Designing a minibinder against NirD

The target is the nitrite reductase small subunit NirD, from Pseudomonadota.

Target sequence: MMWKNICKASELDQDQGVSVTVEGKEIGVFLVDEKPYAIADICPHAYARLSQGFVDGDTVECPLHEAVFEIKTGKCTKGPGSDVTIYPIQIVDGQVQIQL

Starting binder sequence: GEKRRELIEVMREYMPPEHYEELRRLVEEAEPKEVHRVVMRFFRRIGVSSPGEYEAFERVIEAAREVAR

Backbone model:
Amino acid sequence: MMWKNICKASELDQDQGVSVTVEGKEIGVFLVDEKPYAIADICPHAYARLSQGFVDGDTVECPLHEAVFEIKTGKCTKGPGSDVTIYPIQIVDGQVQIQL
Amino acid sequence: GEKRRELIEVMREYMPPEHYEELRRLVEEAEPKEVHRVVMRFFRRIGVSSPGEYEAFERVIEAAREVAR
């Protein structure tokens, strides 16, 4: 319900995810076509951060597994894992904000 | 450059010597934009299952991401 500032928009990168922790939740933040997206950062298969994975346009590949996720929807499109949670996100006055 | 040297130092600190030597050669030969994926493929191949291996992986992958930036 409340928007929370998590980082500056200038910290976001089209080619790599950014990891943030907000209220104990680990969030991966990505840019796709200059728009921000937020997904749960922990791969559901095991202890790996999607923000440390390989980004290819609108997908991210888990750095330890062959799981691939659509960044916009959190849907697992390759590999045995479950989908990941997505979070509402926006940029206001250079600040990236999410709702938990 | 400086980020590649930092990566190699992290690898030396956290990885067993045999893995360090192999990955160092791969990293030194890779183009900067490819280093991240080279390191990903290496850790997938050798596997990560113990807490010490996880610590090494997280340290090294983070340094590898910075080489292309």

All structures and binding effects here are computed, not measured, and may be mistaken.

Design 1 makes R44Q+E58V and comes out behind the starting binder, our incumbent, in the prediction. In the incumbent, R44 on helix 3 forms a salt bridge with target E61, and E58 on helix 4 forms one with target R49. Neutral replacements can keep neither, which may be why the variant cannot be reliably placed.

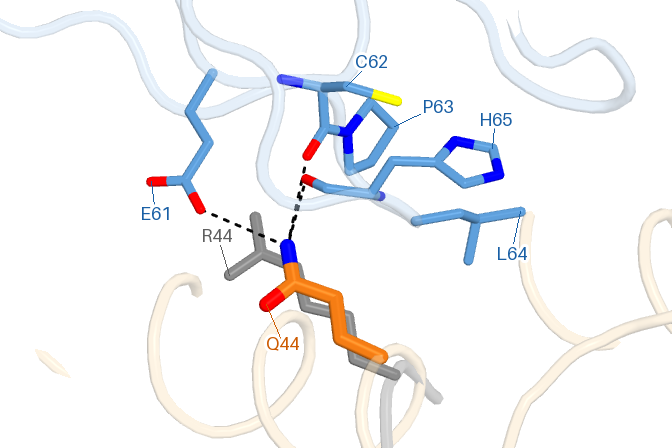
R44Q beside target E61 to H65, with the old side chain gray, the new one orange and target residues blue. Only one of the repeated predictions is pictured each time, with dashes for its possible hydrogen bonds; the text counts only contacts that most of the models share.

Design 2, V38A+I61L, is predicted to be advantageous. Binder position 38 has no lasting target contact before or after. On helix 4, isoleucine 61 touches target Q52, while leucine also reaches target P63, perhaps because it branches farther from the backbone. Both changes carry forward.

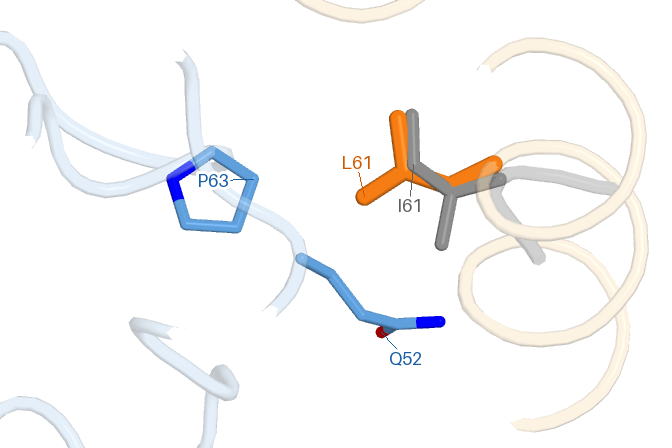
I61L beside target Q52 and P63.

Design 3, M40R+E58Q+L61I, falls far behind the incumbent in the prediction, with no dependable binding mode. The binder's M40 lies against target F54, E61 and P63, a largely nonpolar patch that probably suits arginine poorly. The charge facing target R49 disappears too.

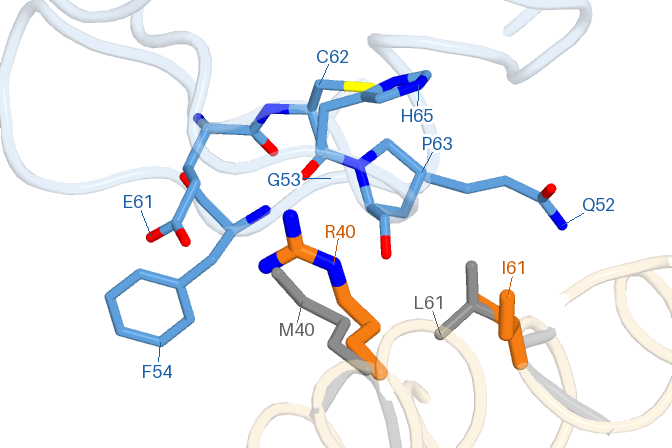
M40R and L61I overlaid on the earlier pose, near target Q52, F54 and P63.

Design 4 combines H36L+F57A+L61I and is predicted to be very damaging. In the incumbent, H36 hydrogen-bonds to the backbone of target Q52, and F57 covers target P63 and L64. Leucine cannot make that bond and alanine covers less, but the variant's placement is too uncertain to show which matters.

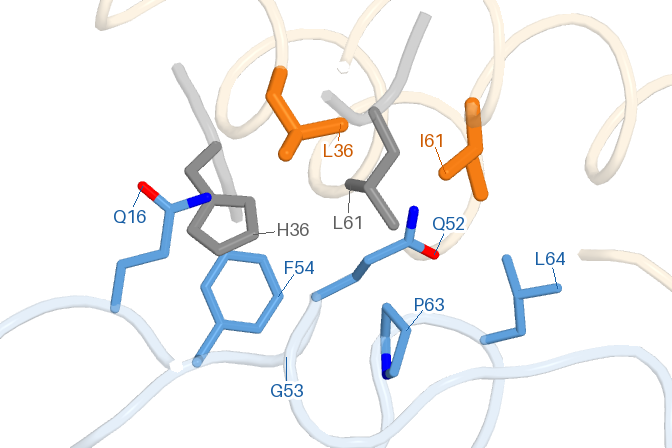
L61I and H36L near target Q52, G53, F54 and P63.

With R44A+L61M+R69E, design 5 comes out far behind in the prediction and has no clear docking position. Alanine cannot supply R44's bonds to target E61 and the nearby backbone. At the binder's tail, R69E puts a negative charge where arginine pairs with target D13, so repulsion may contribute.

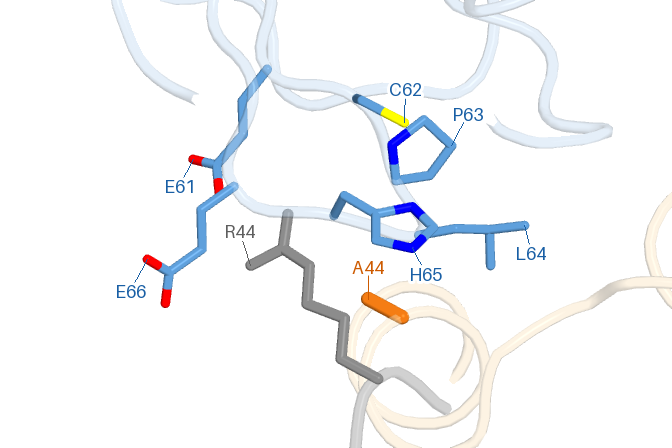
R44A beside target E61 to E66.

Design 6, M40L+R44F, is predicted to be severely damaging, and no trustworthy complex emerges. Leucine keeps binder position 40 hydrophobic, though with less reach. Phenylalanine lacks the charge and hydrogen-bond donors that R44 offers target E61, C62 and H65, plausibly the greater loss.

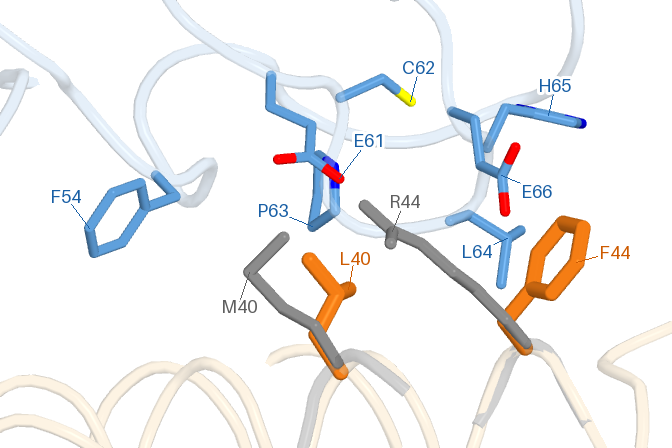
R44F and M40L overlaid on the earlier pose, near target F54 and E61 to E66.

Design 7 introduces L61Q+R65P and lands far behind in the prediction, its placement unresolved. Glutamine makes the binder's contact with target P63 polar. Proline removes the arginine that bonds to the backbone of target G17 and S51, and probably distorts helix 4 as well.

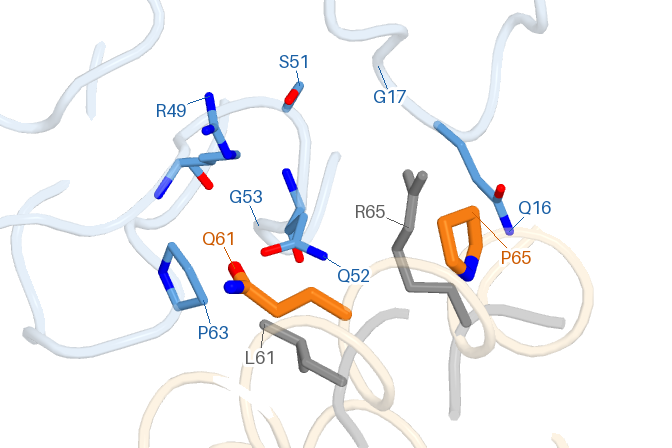
L61Q and R65P overlaid on the earlier pose, near target Q16, G17, S51, Q52 and P63.

Design 8, R44K+F57A+A68S, comes out ahead in the prediction. Lysine preserves the salt bridge to target E61 and the backbone bonds to target C62 and H65, and rests against target P63. The smaller A57 gives up target P63 but keeps target L64, which binder F43 and Y54 now also touch. Binder S68 only grazes target Q16. Smaller side chains may let the target loop settle closer, although no change is isolated. All three enter the incumbent.

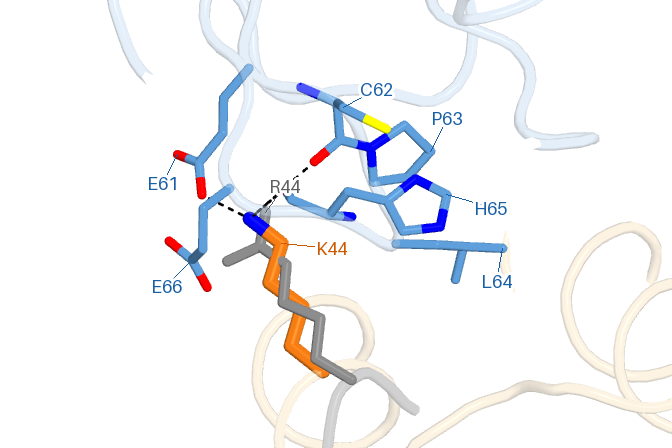
R44K beside target E61 to E66.

In design 9, K44E+Y54L is predicted to be highly damaging and yields no convincing complex. Glutamate would face the like charge of target E61, a likely source of repulsion. The binder also loses the ring that lies against target A46, Y47 and L64.

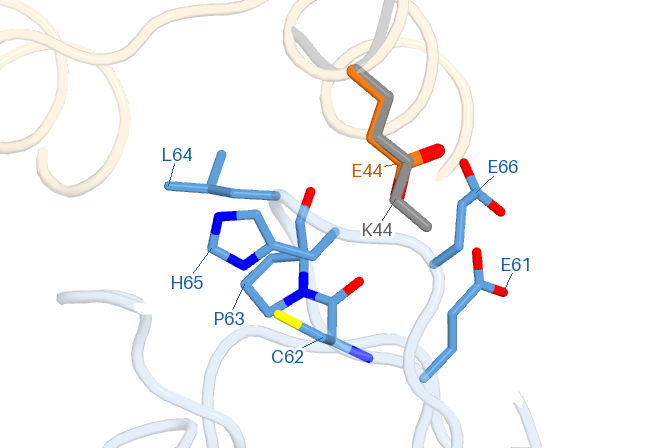
K44E overlaid on the earlier pose, beside target E61 to E66.

Design 10 makes M11A+F43W, which is predicted to be advantageous. Binder position 11, on helix 1, has no persistent target contact either way. Tryptophan 43 meets target L64 as phenylalanine does, while binder V48 loses that contact. The larger ring may cover the leucine better, but the contacts do not settle the cause. This becomes the incumbent.

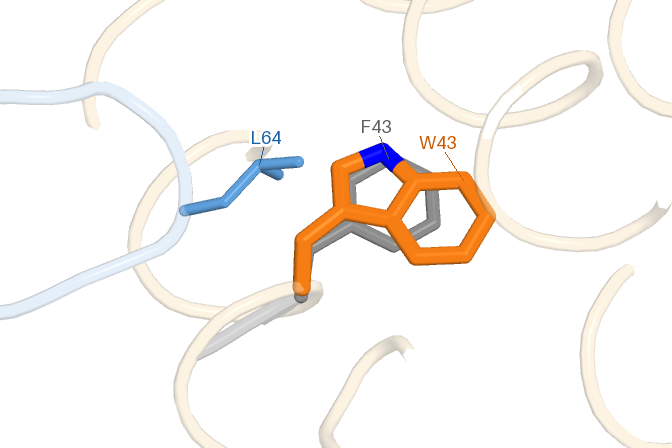
F43W beside target L64.

Design 11, H36L+W43F, is predicted to be tolerated, about level with the incumbent, which stays. Leucine 36 trades the backbone bond to target Q52 for glancing contacts. Binder F43 still meets target L64, V48 rejoins it there, and binder Y54 reaches target A46, so gains may offset losses. Each change of design 4 has now appeared in a design that docks, suggesting that their effects depend on context.

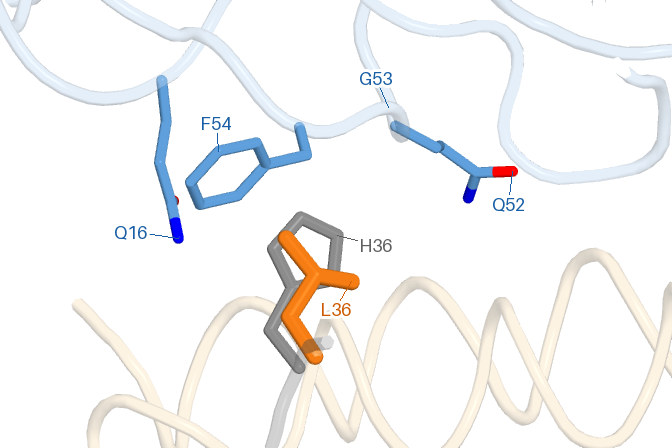
H36L near target Q52, G53 and F54.

Design 12, R37T+K44I+L61I, comes out far behind in the prediction, without a settled binding mode. In the incumbent, R37 leans on target F54, K44 pairs with target E61, and L61 touches target Q52, P63 and L64. All the replacements branch close to the backbone and may fit these places poorly, and the salt bridge becomes impossible.

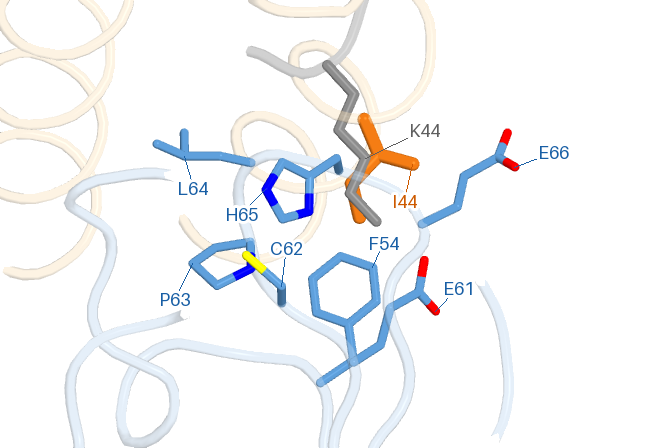
K44I near target F54 and E61 to E66.

For design 13, K44F+L61V, the predicted damage is large and the docking uncertain. Phenylalanine cannot reproduce lysine's polar bonds to the target loop, and valine is shorter than leucine. Hydrophobic character alone seems insufficient for this pair of positions.

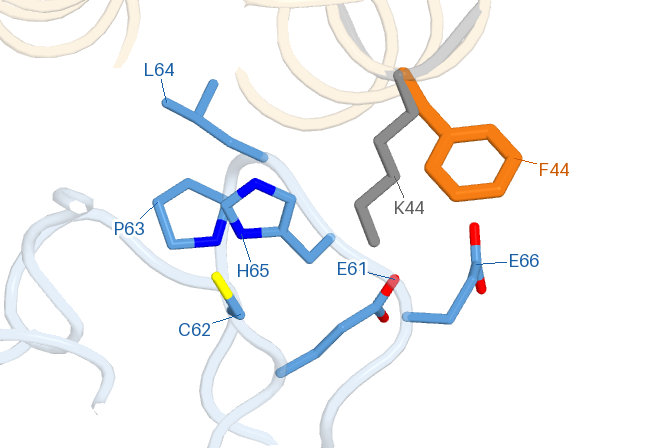
K44F overlaid on the earlier pose, beside target E61 to E66.

Design 14 pairs M40K+K44R and finishes far behind in the prediction, with no reliable placement. Arginine serves at binder position 44 in earlier incumbents, so suspicion falls on M40K. As in design 3, a charge replaces the methionine that covers target F54 and P63.

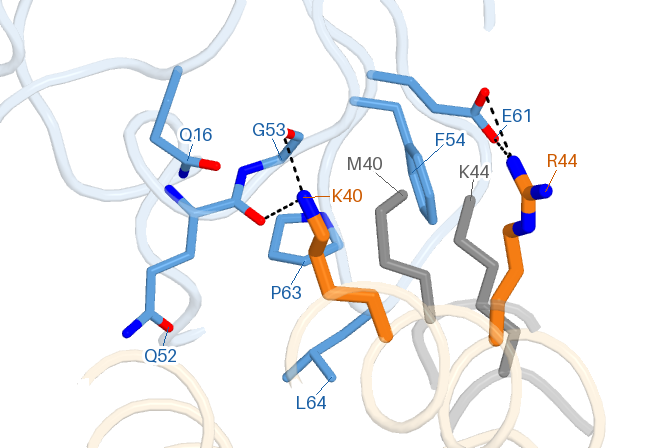
K44R and M40K near target F54, E61, P63 and L64.

Design 15, E58I+E62K+R65M, is predicted to be very damaging and gives no well-defined complex. Along the incumbent's helix 4, E58 pairs with target R49, E62 bonds to target Q52, and R65 bonds to the backbone of target G17 and S51. Replacing this whole polar row probably loosens that side of the interface.

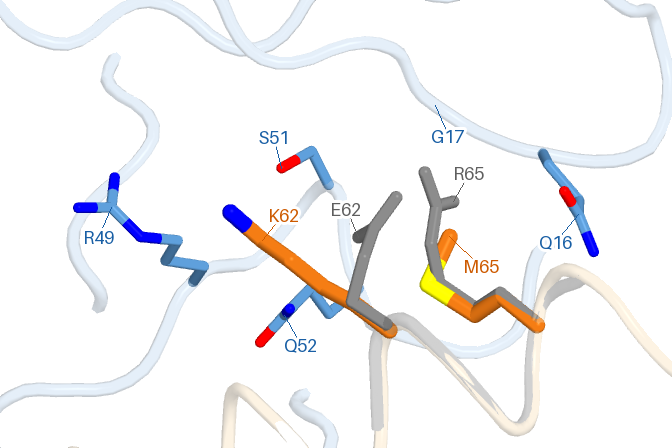
R65M and E62K overlaid on the earlier pose, near target Q16, G17, R49, S51 and Q52.

With K44Y+S68H+R69M, design 16 comes out behind in the prediction. Tyrosine still hydrogen-bonds to target E61 and the C62 backbone, but lacks lysine's salt bridge and its bond to target H65. Binder H68 and M69 make no lasting contact, so the tail lets go of target D13 and Q16. The lost charge pairs are a plausible cause.

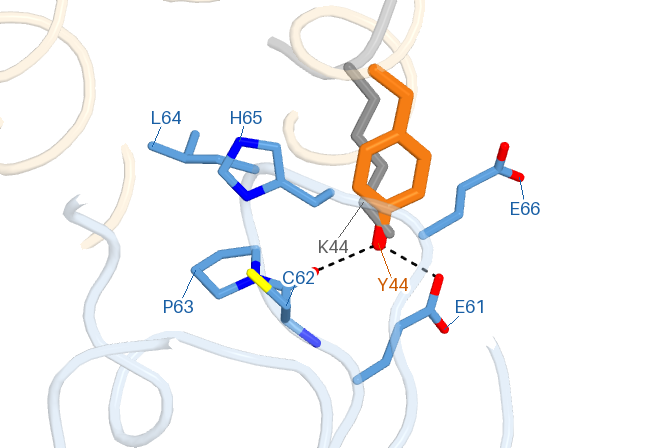
K44Y beside target E61 to E66.

Design 17, R37F+Y54F, is predicted to be strongly damaging. Binder F37 touches target F54 just as arginine does, and the new phenylalanine at binder position 54 keeps target Y47 and L64 while adding target A48. These contacts do not explain the result.

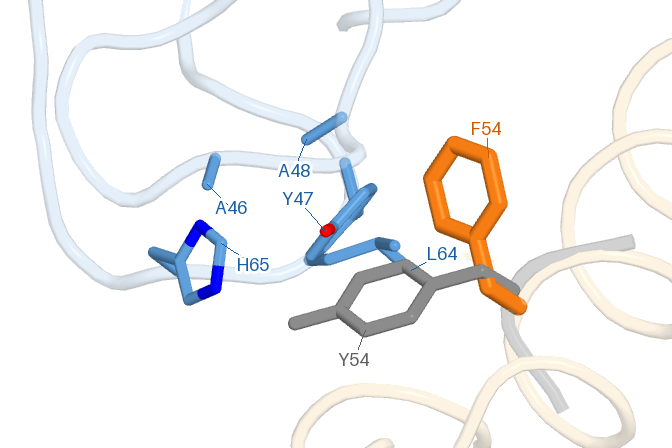
Y54F near target Y47, A48 and L64.

Design 18 makes E58M+E62M+R65A and trails far behind in the prediction. Both methionines lie against target R49 and Q52, but without the glutamates' polar bonds, and binder A65 only brushes target Q52. Binder L61 also loses target Q52, and R69 its hydrogen bond to target Q16. Nonpolar contact appears a poor substitute for this network.

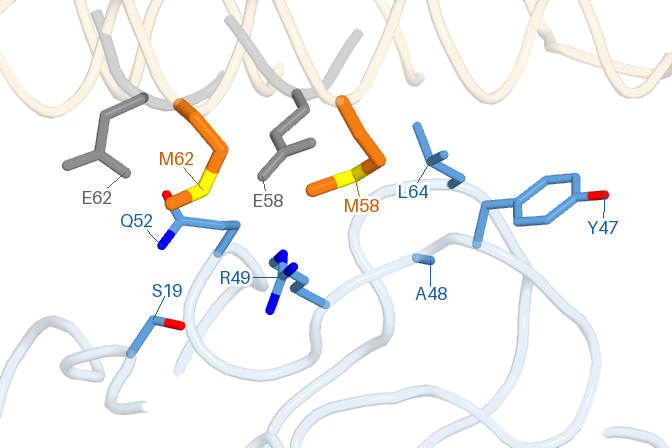
E58M and E62M near target A48, R49, Q52 and L64.

Design 19, H36T+K44Y, is predicted to be severely damaging, and its position on the target is unclear. Threonine may be too short for histidine's bond to target Q52, while tyrosine removes the charge facing target E61. Design 16 still docks with K44Y, so H36T or the combination probably contributes.

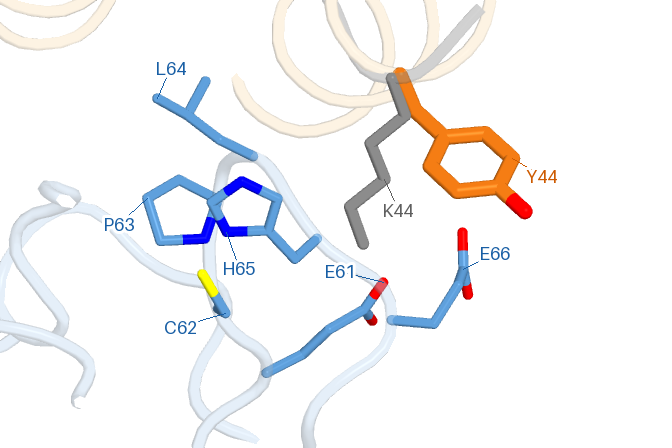
K44Y overlaid on the earlier pose, beside target E61 to E66.

The best overall is design 10, which carries M11A+V38A+F43W+R44K+F57A+I61L+A68S. It comes out far ahead of the start in the prediction, and its interface is modelled with confidence.

Its sequence: GEKRRELIEVAREYMPPEHYEELRRLVEEAEPKEVHRAVMRFWKRIGVSSPGEYEAAERVLEAAREVSR

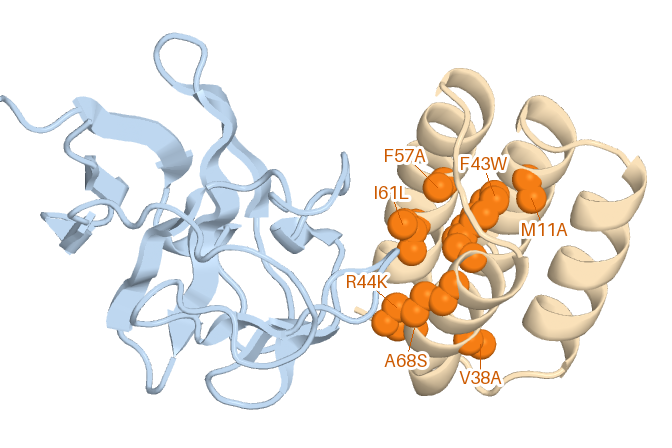
The whole final complex, with the target pale blue, the binder pale orange and side chains that differ from the start as orange spheres.

The predictions favor a binder that grips the target segment from E61 to H65 with both charge and hydrophobic packing. Binder position 44 wants a long, positive side chain, lysine or arginine, to pair with target E61 and bond to the loop backbone. Around it, the favored binder has M40 against target F54 and P63, L61 against target Q52 and P63, and W43, Y54 and a small A57 around target L64.

They also favor keeping the binder's polar row: E58 for target R49, E62 for target Q52, R65 for the target backbone at G17 and S51, and R69 for target D13. Binder H36 appears more negotiable. They disfavor a positive charge at binder position 40, a neutral or acidic residue at 44, a nonpolar replacement of the polar row, and phenylalanine at both 37 and 54. Since every design changes several residues together, each preference for a single position remains an inference.